# Editing an antibody Fv against an Actinomycetes putative transcriptional regulator

Target, a putative transcriptional regulator from Actinomycetes: MTIIDRMSRRGYAAGMSGVIDETHPGADELRLSAVLAALSDPARLAAVRALAAVDEVACTELQQRAGLTIGRSTFSYHQRVLREAGVLQARVRGARRMLSLRRDDLDANFPGLLDAVLDTAAEKL

Starting Fv, numbered sequentially along each chain: VH: QVQLVESGGGVVQPGRSLRLSCAASGFTVEDYIMHWVRQTPDRGLEWVAIIAGQSGFKFYADSVKGRFTISRDNYKNTLYLQMNSLRAEDTAVYFCARVSLRYNSRNGMAYWGQGTLVTVSS VL: DIQMTQSPSTLSASVGDRVTITCRASQSISSYLAWYQQKPGKAPKLLIYKASTLQTGVPSRFSGSGSGTEFTLTISGLQPDDFVTYYCLQLRAPHTFGQGTKVEIK

A model of the two together, with the target as the first chain:
Amino acid sequence: MTIIDRMSRRGYAAGMSGVIDETHPGADELRLSAVLAALSDPARLAAVRALAAVDEVACTELQQRAGLTIGRSTFSYHQRVLREAGVLQARVRGARRMLSLRRDDLDANFPGLLDAVLDTAAEKL
Amino acid sequence: QVQLVESGGGVVQPGRSLRLSCAASGFTVEDYIMHWVRQTPDRGLEWVAIIAGQSGFKFYADSVKGRFTISRDNYKNTLYLQMNSLRAEDTAVYFCARVSLRYNSRNGMAYWGQGTLVTVSS
Amino acid sequence: DIQMTQSPSTLSASVGDRVTITCRASQSISSYLAWYQQKPGKAPKLLIYKASTLQTGVPSRFSGSGSGTEFTLTISGLQPDDFVTYYCLQLRAPHTFGQGTKVEIK
Repeated sequence: MTIIDRMSRRGYAAGMSGVIDETHPGADELRLSAVLAALSDPARLAAVRALAAVDEVACTELQQRAGLTIGRSTFSYHQRVLREAGVLQARVRGARRMLSLRRDDLDANFPGLLDAVLDTAAEKL
Repeated sequence: QVQLVESGGGVVQPGRSLRLSCAASGFTVEDYIMHWVRQTPDRGLEWVAIIAGQSGFKFYADSVKGRFTISRDNYKNTLYLQMNSLRAEDTAVYFCARVSLRYNSRNGMAYWGQGTLVTVSS
Repeated sequence: DIQMTQSPSTLSASVGDRVTITCRASQSISSYLAWYQQKPGKAPKLLIYKASTLQTGVPSRFSGSGSGTEFTLTISGLQPDDFVTYYCLQLRAPHTFGQGTKVEIK
């Protein structure tokens, strides 16, 4: 198995709708330590809470829906941290980039984790 | 103890407006995802609207989009449904409902009010 | 939208019977399905969420199973209060209910 084959499988973690357009770990590559590290930031938790209420959200809308007043480049960094840890994924739908939680992967690998993280009072930023 | 009490239903003519209220007790309405759901004998249960979390973002069923507005008053701990341009097909019992756990809509609506009847007729 | 087809529409049974109610989704909803019970003149009551997780305070005679597109609610040992209507609800997006199953005493 070549490194190109591994990178292709990793980046093609496949849903039925849209094309995965950015790299993230495959479902069998999720690591608890990486997921917990990604969730240890109040801004990233706010983004996860906003995603948890919906099936998907346009990338351009997530920051406002999370109630975040941070800079756009700072928010883009947080999205990348969540994506690279395997907490969220991006899909292209027409001209728009849509973000969603990798709920099935997180629930399968870490039963109960997402619910426990979400069922907490929101921290003031 | 969690309790939800709807009010504001009544009989109105098509094209008019009505505002429903849902007084919440035993929890802070801001901390939970809240829904409106309606029911008729012939169409059964239909989800209407959601307001989510601290940010208060909102989604609507296509059948009411542009006519209905979900909102809340965190000081009064009350959820609202503003219904404009009412149609005969909006006749239903309207329930407010709260999810079981904070922030996650996929754990279902665990707490419901007893409903308020809205009748739209000429 | 994701359509939910619930069957049967009506089910006749006796106290003590084991019965099953089925919901089929028009596309995969993973495990994001809830079951509700509704007595006449009352609000729906949550029985099960995530296809198989029993809501707190719900008797263990209720159980759920399934994933993807096909789901079942099983009631083992029907009680007099169980002869009411049951709805499934898909929670993926946007929320849609099944048409309901009325369980009637034989």

All structures and binding changes were computational predictions, not laboratory measurements.

## Round 1: VH K58E/L101R

VH K58E/L101R was predicted to boost binding and became the baseline. In CDR-H3, L101 had rested against target D115 and D119. As the pose shifted, arginine kept the D115 contact and formed a salt bridge with D119, plausibly suiting this acidic patch better. VH position 58 made no lasting contact either way, though neither edit was tested alone.

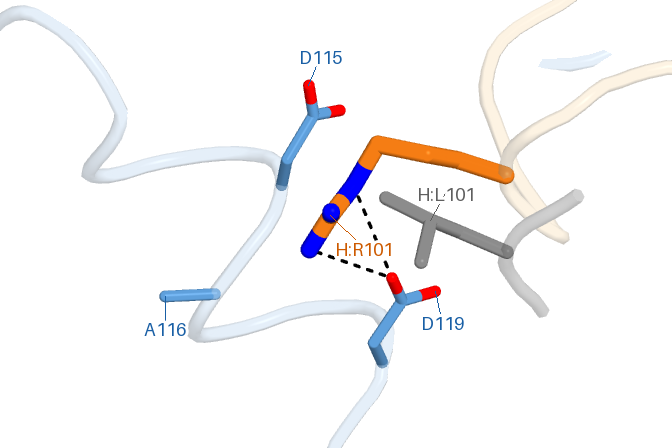
VH L101R near target D115, A116 and D119, with the old side chain gray, the new one orange and target residues blue. Each close-up shows one of several predicted models, with close polar atoms joined by dashes; the text goes by what most predictions agree on, which may be fewer bonds.

## Round 2: VH S55K/R101Y, VL K50Y

Computed binding fell sharply with VH S55K/R101Y and VL K50Y, so the baseline stayed. No reliable pose emerged. Possible causes were removing the charges that paired VH R101 with target D119 and VL K50 with target D107, and introducing lysine beside target R65.

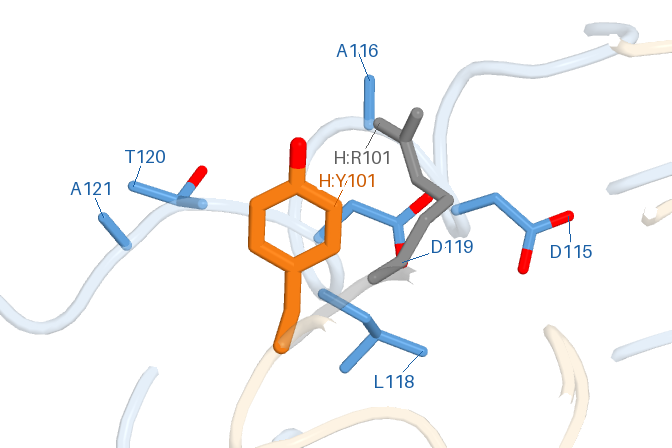
VH R101Y with target D115, L118 and D119.

## Round 3: VH Y103F/R106K, VL S30H

VH Y103F/R106K with VL S30H was predicted to diminish binding and was dropped. In a shifted pose, VH F103 still touched target R49 but traded a backbone hydrogen bond to target R103 for one to L118. VH K106 lacked arginine's salt bridge to target D55, perhaps part of the cost, while VL H30 preserved a hydrogen bond to target D104.

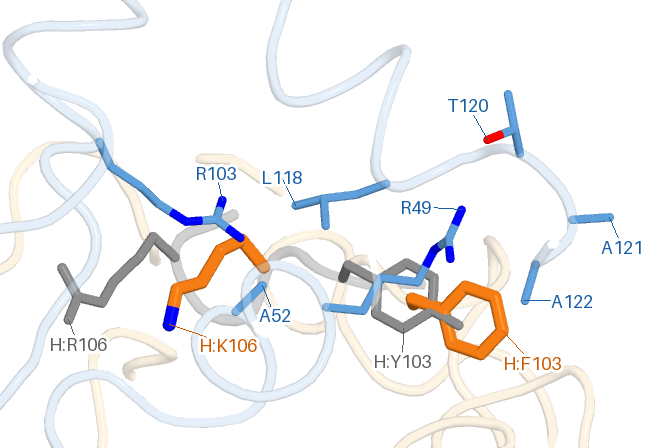
VH Y103F/R106K with target R49, R103 and L118.

## Round 4: VH F57R, VL S31N/A93Y

The predicted effect of VH F57R with VL S31N/A93Y was strongly negative, and the baseline held. In CDR-H2, F57 had lain against target V54, V57, E61 and R65. Arginine may suit that partly nonpolar surface poorly, but the variant could not be placed reliably.

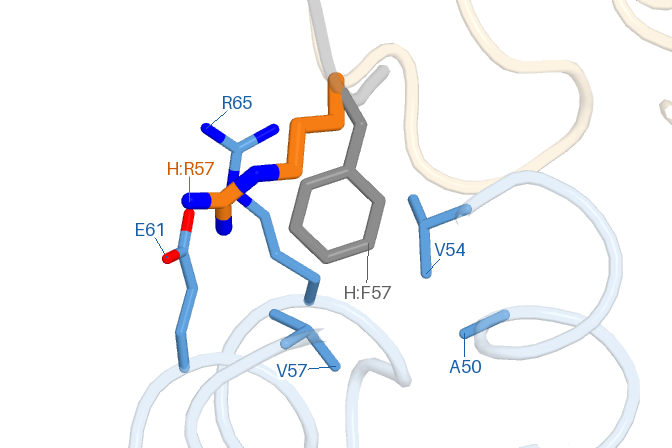
VH F57R, laid onto the earlier pose, with target V54, V57, E61 and R65.

## Round 5: VH V99T, VL K50S

With VH V99T and VL K50S, the Fv was predicted to bind more weakly, and neither edit was kept. Serine in CDR-L2 lost lysine's salt bridge to target D107, while VH position 99 had no persistent contact before or after. The pose also moved, drawing VH R101 off target D115. Either loss could have mattered.

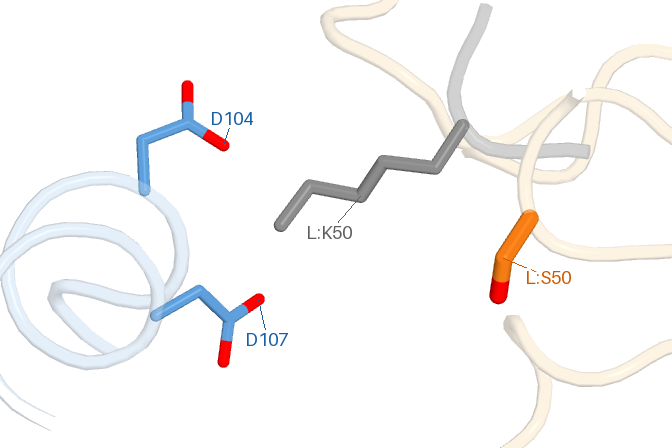
VL K50S with target D104 and D107.

## Round 6: VH I33L, VL Y32I/R92Q

VH I33L with VL Y32I/R92Q greatly diminished predicted binding and was discarded. VH I33 had contacted target A53, VL Y32 had leaned on target D104, and VL R92 had grazed target D55. The light chain gave up a hydroxyl and a positive charge near acidic residues, although without a dependable pose the cause remained uncertain.

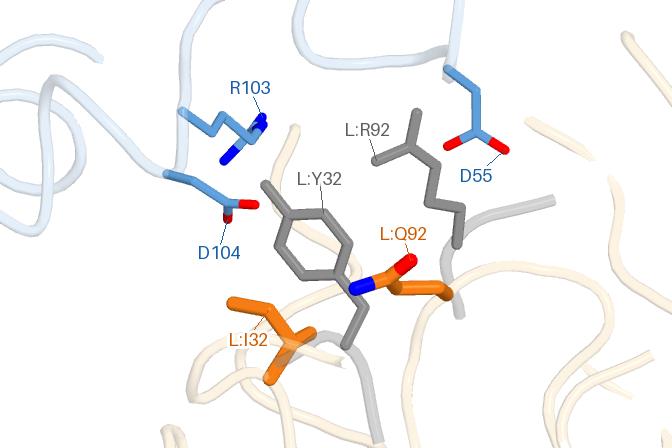
VL Y32I/R92Q with target D55, R103 and D104.

## Round 7: VH G53P/S105P, VL H95R

Computed binding went up with VH G53P/S105P and VL H95R, and all three entered the baseline. In CDR-H3, S105 had only brushed target A52 and A53, whereas proline settled against both. Its compact nonpolar ring may fit these alanines while stiffening the loop. VH P53 skimmed target A53, VL R95 made no stable contact, and VH R106 gained a salt bridge with target D104. No single edit could be credited.

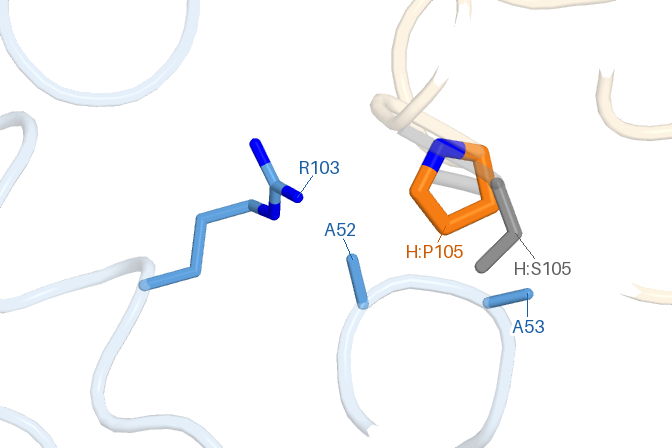
VH S105P with target A52, A53 and R103.

## Round 8: VH Y103I/P105Y, VL R92K

The VH Y103I/P105Y, VL R92K variant was predicted to bind far more weakly and was set aside. VH I103 retained tyrosine's packing partners but lost the backbone hydrogen bond to target R103. VH Y105 gained a hydrogen bond to target D55 but left A52, and VL K92 kept the bridge to target D104. Nearby, VH N104 lost packing and VH R106 approached the positive target R103, suggesting a poorer fit for CDR-H3.

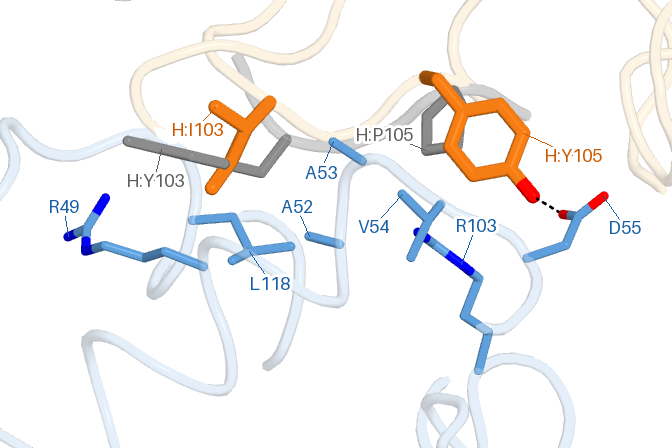
VH Y103I/P105Y with target R49, A52, D55, R103 and L118.

## Round 9: VH I50V/S55F

VH I50V/S55F had a negative predicted effect, leaving the baseline unchanged. Both residues at VH position 50 only grazed target A53. VH F55 reached target A66 but lost serine's contacts with R65, including a backbone hydrogen bond. Its bulk may have driven the accompanying pose shift, which separated VH F57 from target V54.

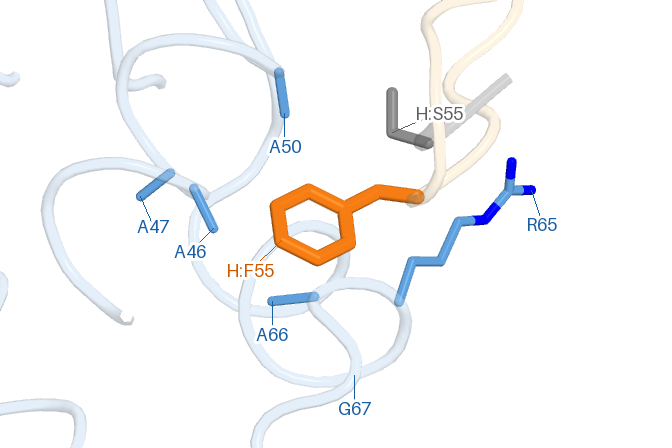
VH S55F with target A50, R65 and A66.

## Round 10: VH A52S/F59S, VL K50L

With VH A52S/F59S and VL K50L, the Fv was predicted to bind more tightly and became the baseline. Direct contacts explained little. VH position 52 still skimmed target A53, and VH S59 lost a marginal contact with target D55. VL K50 had already lost its salt bridge, and leucine added no contact. The benefit may have been indirect, as VL Y32 gained a hydrogen bond to target D107 and VH R106 settled against target R103.

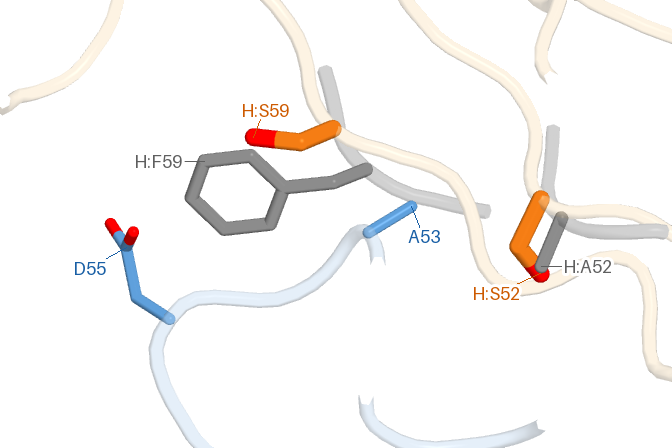
VH A52S/F59S with target A53 and D55.

## Round 11: VH F57L/R101E

Computed binding went down with VH F57L/R101E, and the pair was dropped. The smaller leucine no longer reached target V54 or L62. Glutamate replaced the salt bridge to target D119 with two neighbouring negative charges. Both reduced packing and repulsion probably contributed.

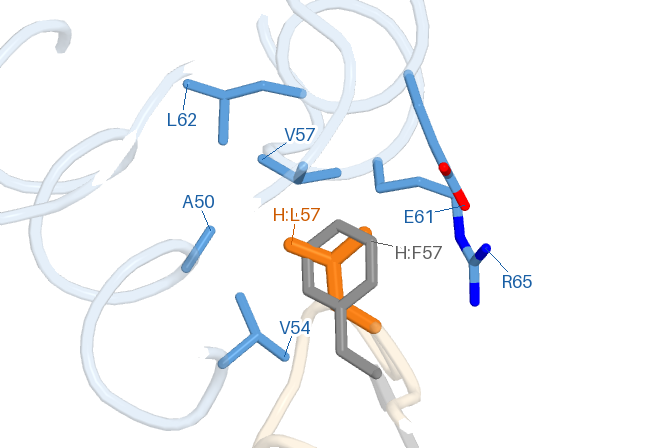
VH F57L with target V54, V57, L62 and R65.

## Round 12: VH R102Q, VL Y32E

VH R102Q with VL Y32E was predicted to diminish binding and was not retained. In CDR-L1, glutamate replaced a hydrogen bond to target D107 with likely repulsion from D104 and D107. The pose shifted: VH Q102 bonded to the backbone of target A122, and both VH positions 101 and 102 lost their polar links to target D119.

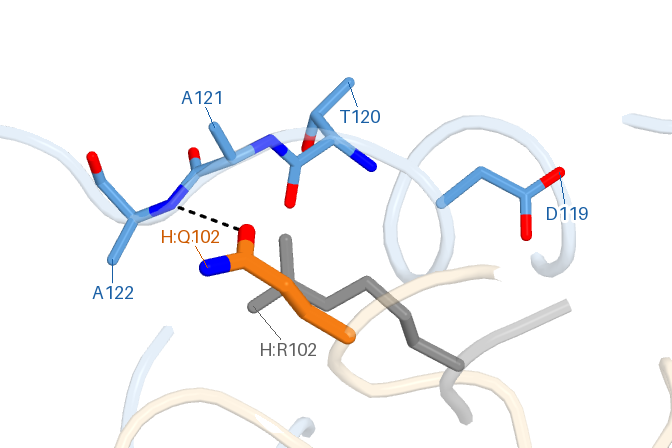
VH R102Q with target D119, A121 and A122.

## Round 13: VH Y103T, VL Y32Q

The predicted effect of VH Y103T with VL Y32Q was strongly negative, so the baseline stood. In an altered pose, threonine touched target R49 and bonded to the L118 backbone but lost tyrosine's packing against A52 and L118. VL Q32 lost the hydrogen bond to target D107. The tyrosine rings may have supplied a reach and shape that these replacements lacked.

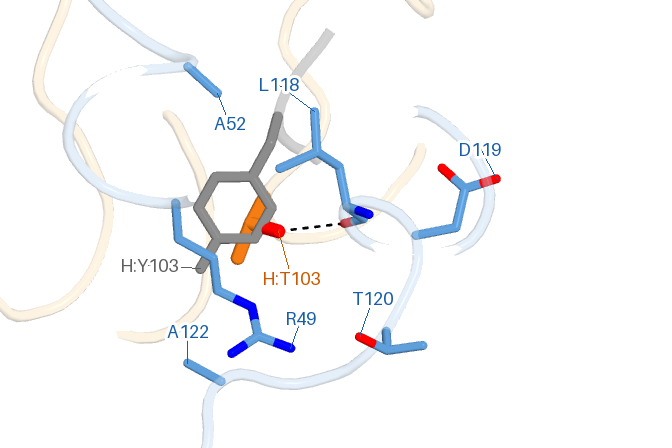
VH Y103T with target R49, A52 and L118.

## Round 14: VH S55F/G56W/F57E

VH S55F/G56W/F57E sent computed binding steeply down and was discarded. All three original CDR-H2 residues had contacted target R65, glycine through a backbone hydrogen bond. Two large rings might crowd this turn, and glutamate would remove the aromatic surface of VH F57, but no trustworthy pose was available to check this.

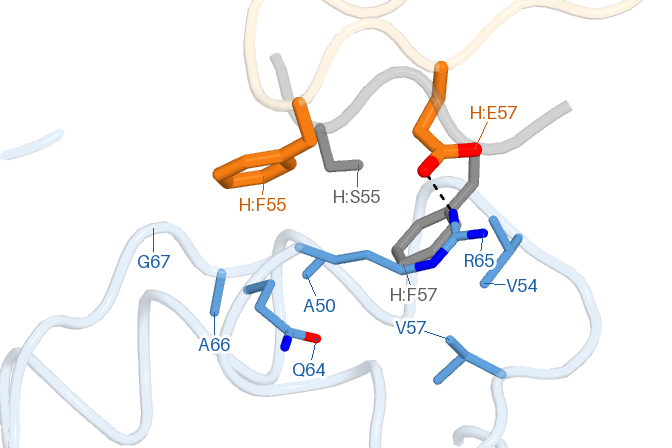
VH S55F/F57E with target A50, V54, V57 and R65.

## Round 15: VH I33F/N104D

The VH I33F/N104D variant was predicted to bind much more weakly and was not kept. Its placement was uncertain. VH N104 had hydrogen-bonded to target D115, which aspartate would probably repel, and phenylalanine in CDR-H1 may have been too large beside target A53.

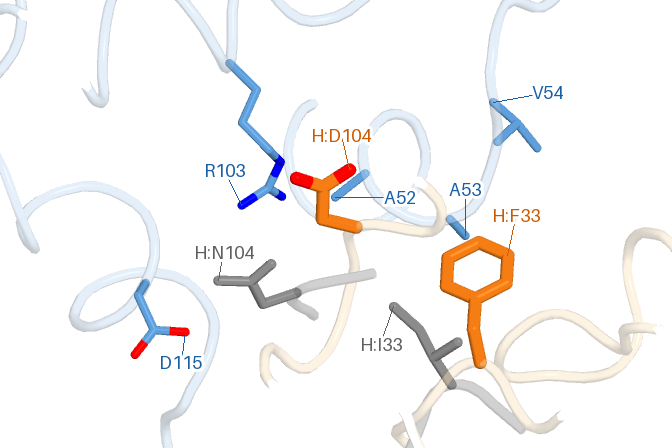
VH I33F/N104D with target A53, R103 and D115.

## Round 16: VH S52Y/F57Y/R101G

VH S52Y/F57Y/R101G was predicted to diminish binding greatly, and the baseline remained. Glycine removed the side chain that had engaged target D115 and D119, while the tyrosines added bulk near target A53 and V54. With no credible pose, crowding was only a conjecture.

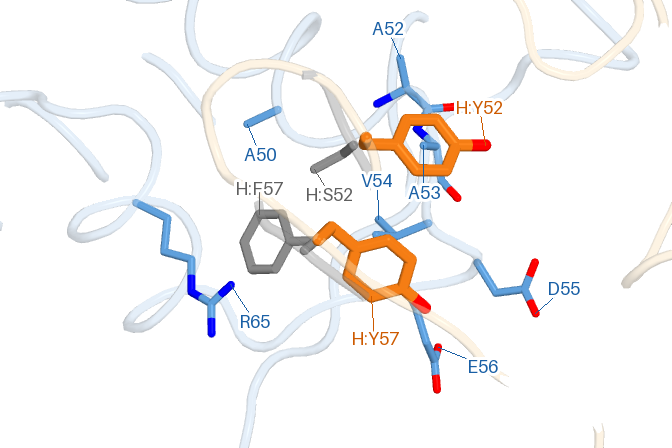
VH S52Y/F57Y, laid onto the earlier pose, with target A53, V54 and R65.

## The resulting design

The best design came from round 10 and was predicted to bind far more tightly than the starting Fv, with a confidently modelled interface. It carried VH A52S/G53P/K58E/F59S/L101R/S105P and VL K50L/H95R.

Its sequence: VH: QVQLVESGGGVVQPGRSLRLSCAASGFTVEDYIMHWVRQTPDRGLEWVAIISPQSGFESYADSVKGRFTISRDNYKNTLYLQMNSLRAEDTAVYFCARVSRRYNPRNGMAYWGQGTLVTVSS VL: DIQMTQSPSTLSASVGDRVTITCRASQSISSYLAWYQQKPGKAPKLLIYLASTLQTGVPSRFSGSGSGTEFTLTISGLQPDDFVTYYCLQLRAPRTFGQGTKVEIK

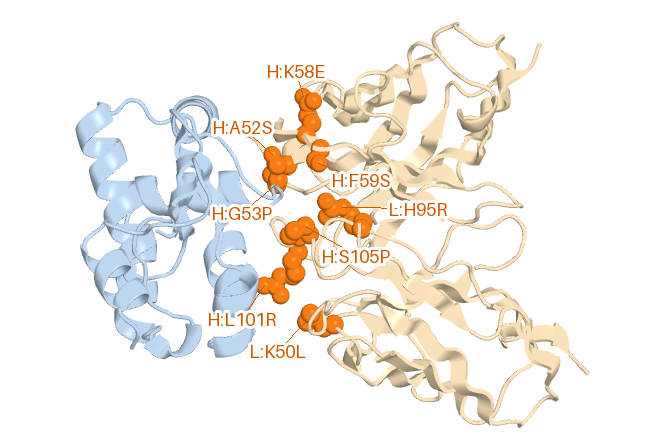
The whole final complex, with the target pale blue, the binder pale orange and side chains that differ from the start as orange spheres.

## What this target wants from a binder

The predictions favored positive charges and hydrogen-bond donors facing the target's aspartates: VH R101 and N104 at target D119 and D115, VH R106 and VL R92 at target D104, and VL Y32 at target D107.

They also favored two aromatic anchors, VH F57 across target A50, V54, V57, E61, L62 and R65, and VH Y103 against target R49, A52 and L118. Nonpolar VH I33, I50 and P105 covered target A53, while small VH S55 and G56 sat beside target R65.

Because edits came in groups, these preferences remained inferences. The predictions argued against acidic residues at VH 101, VH 104 or VL 32, against bulky ones at VH 55, 56 or 105, and against replacing either aromatic anchor.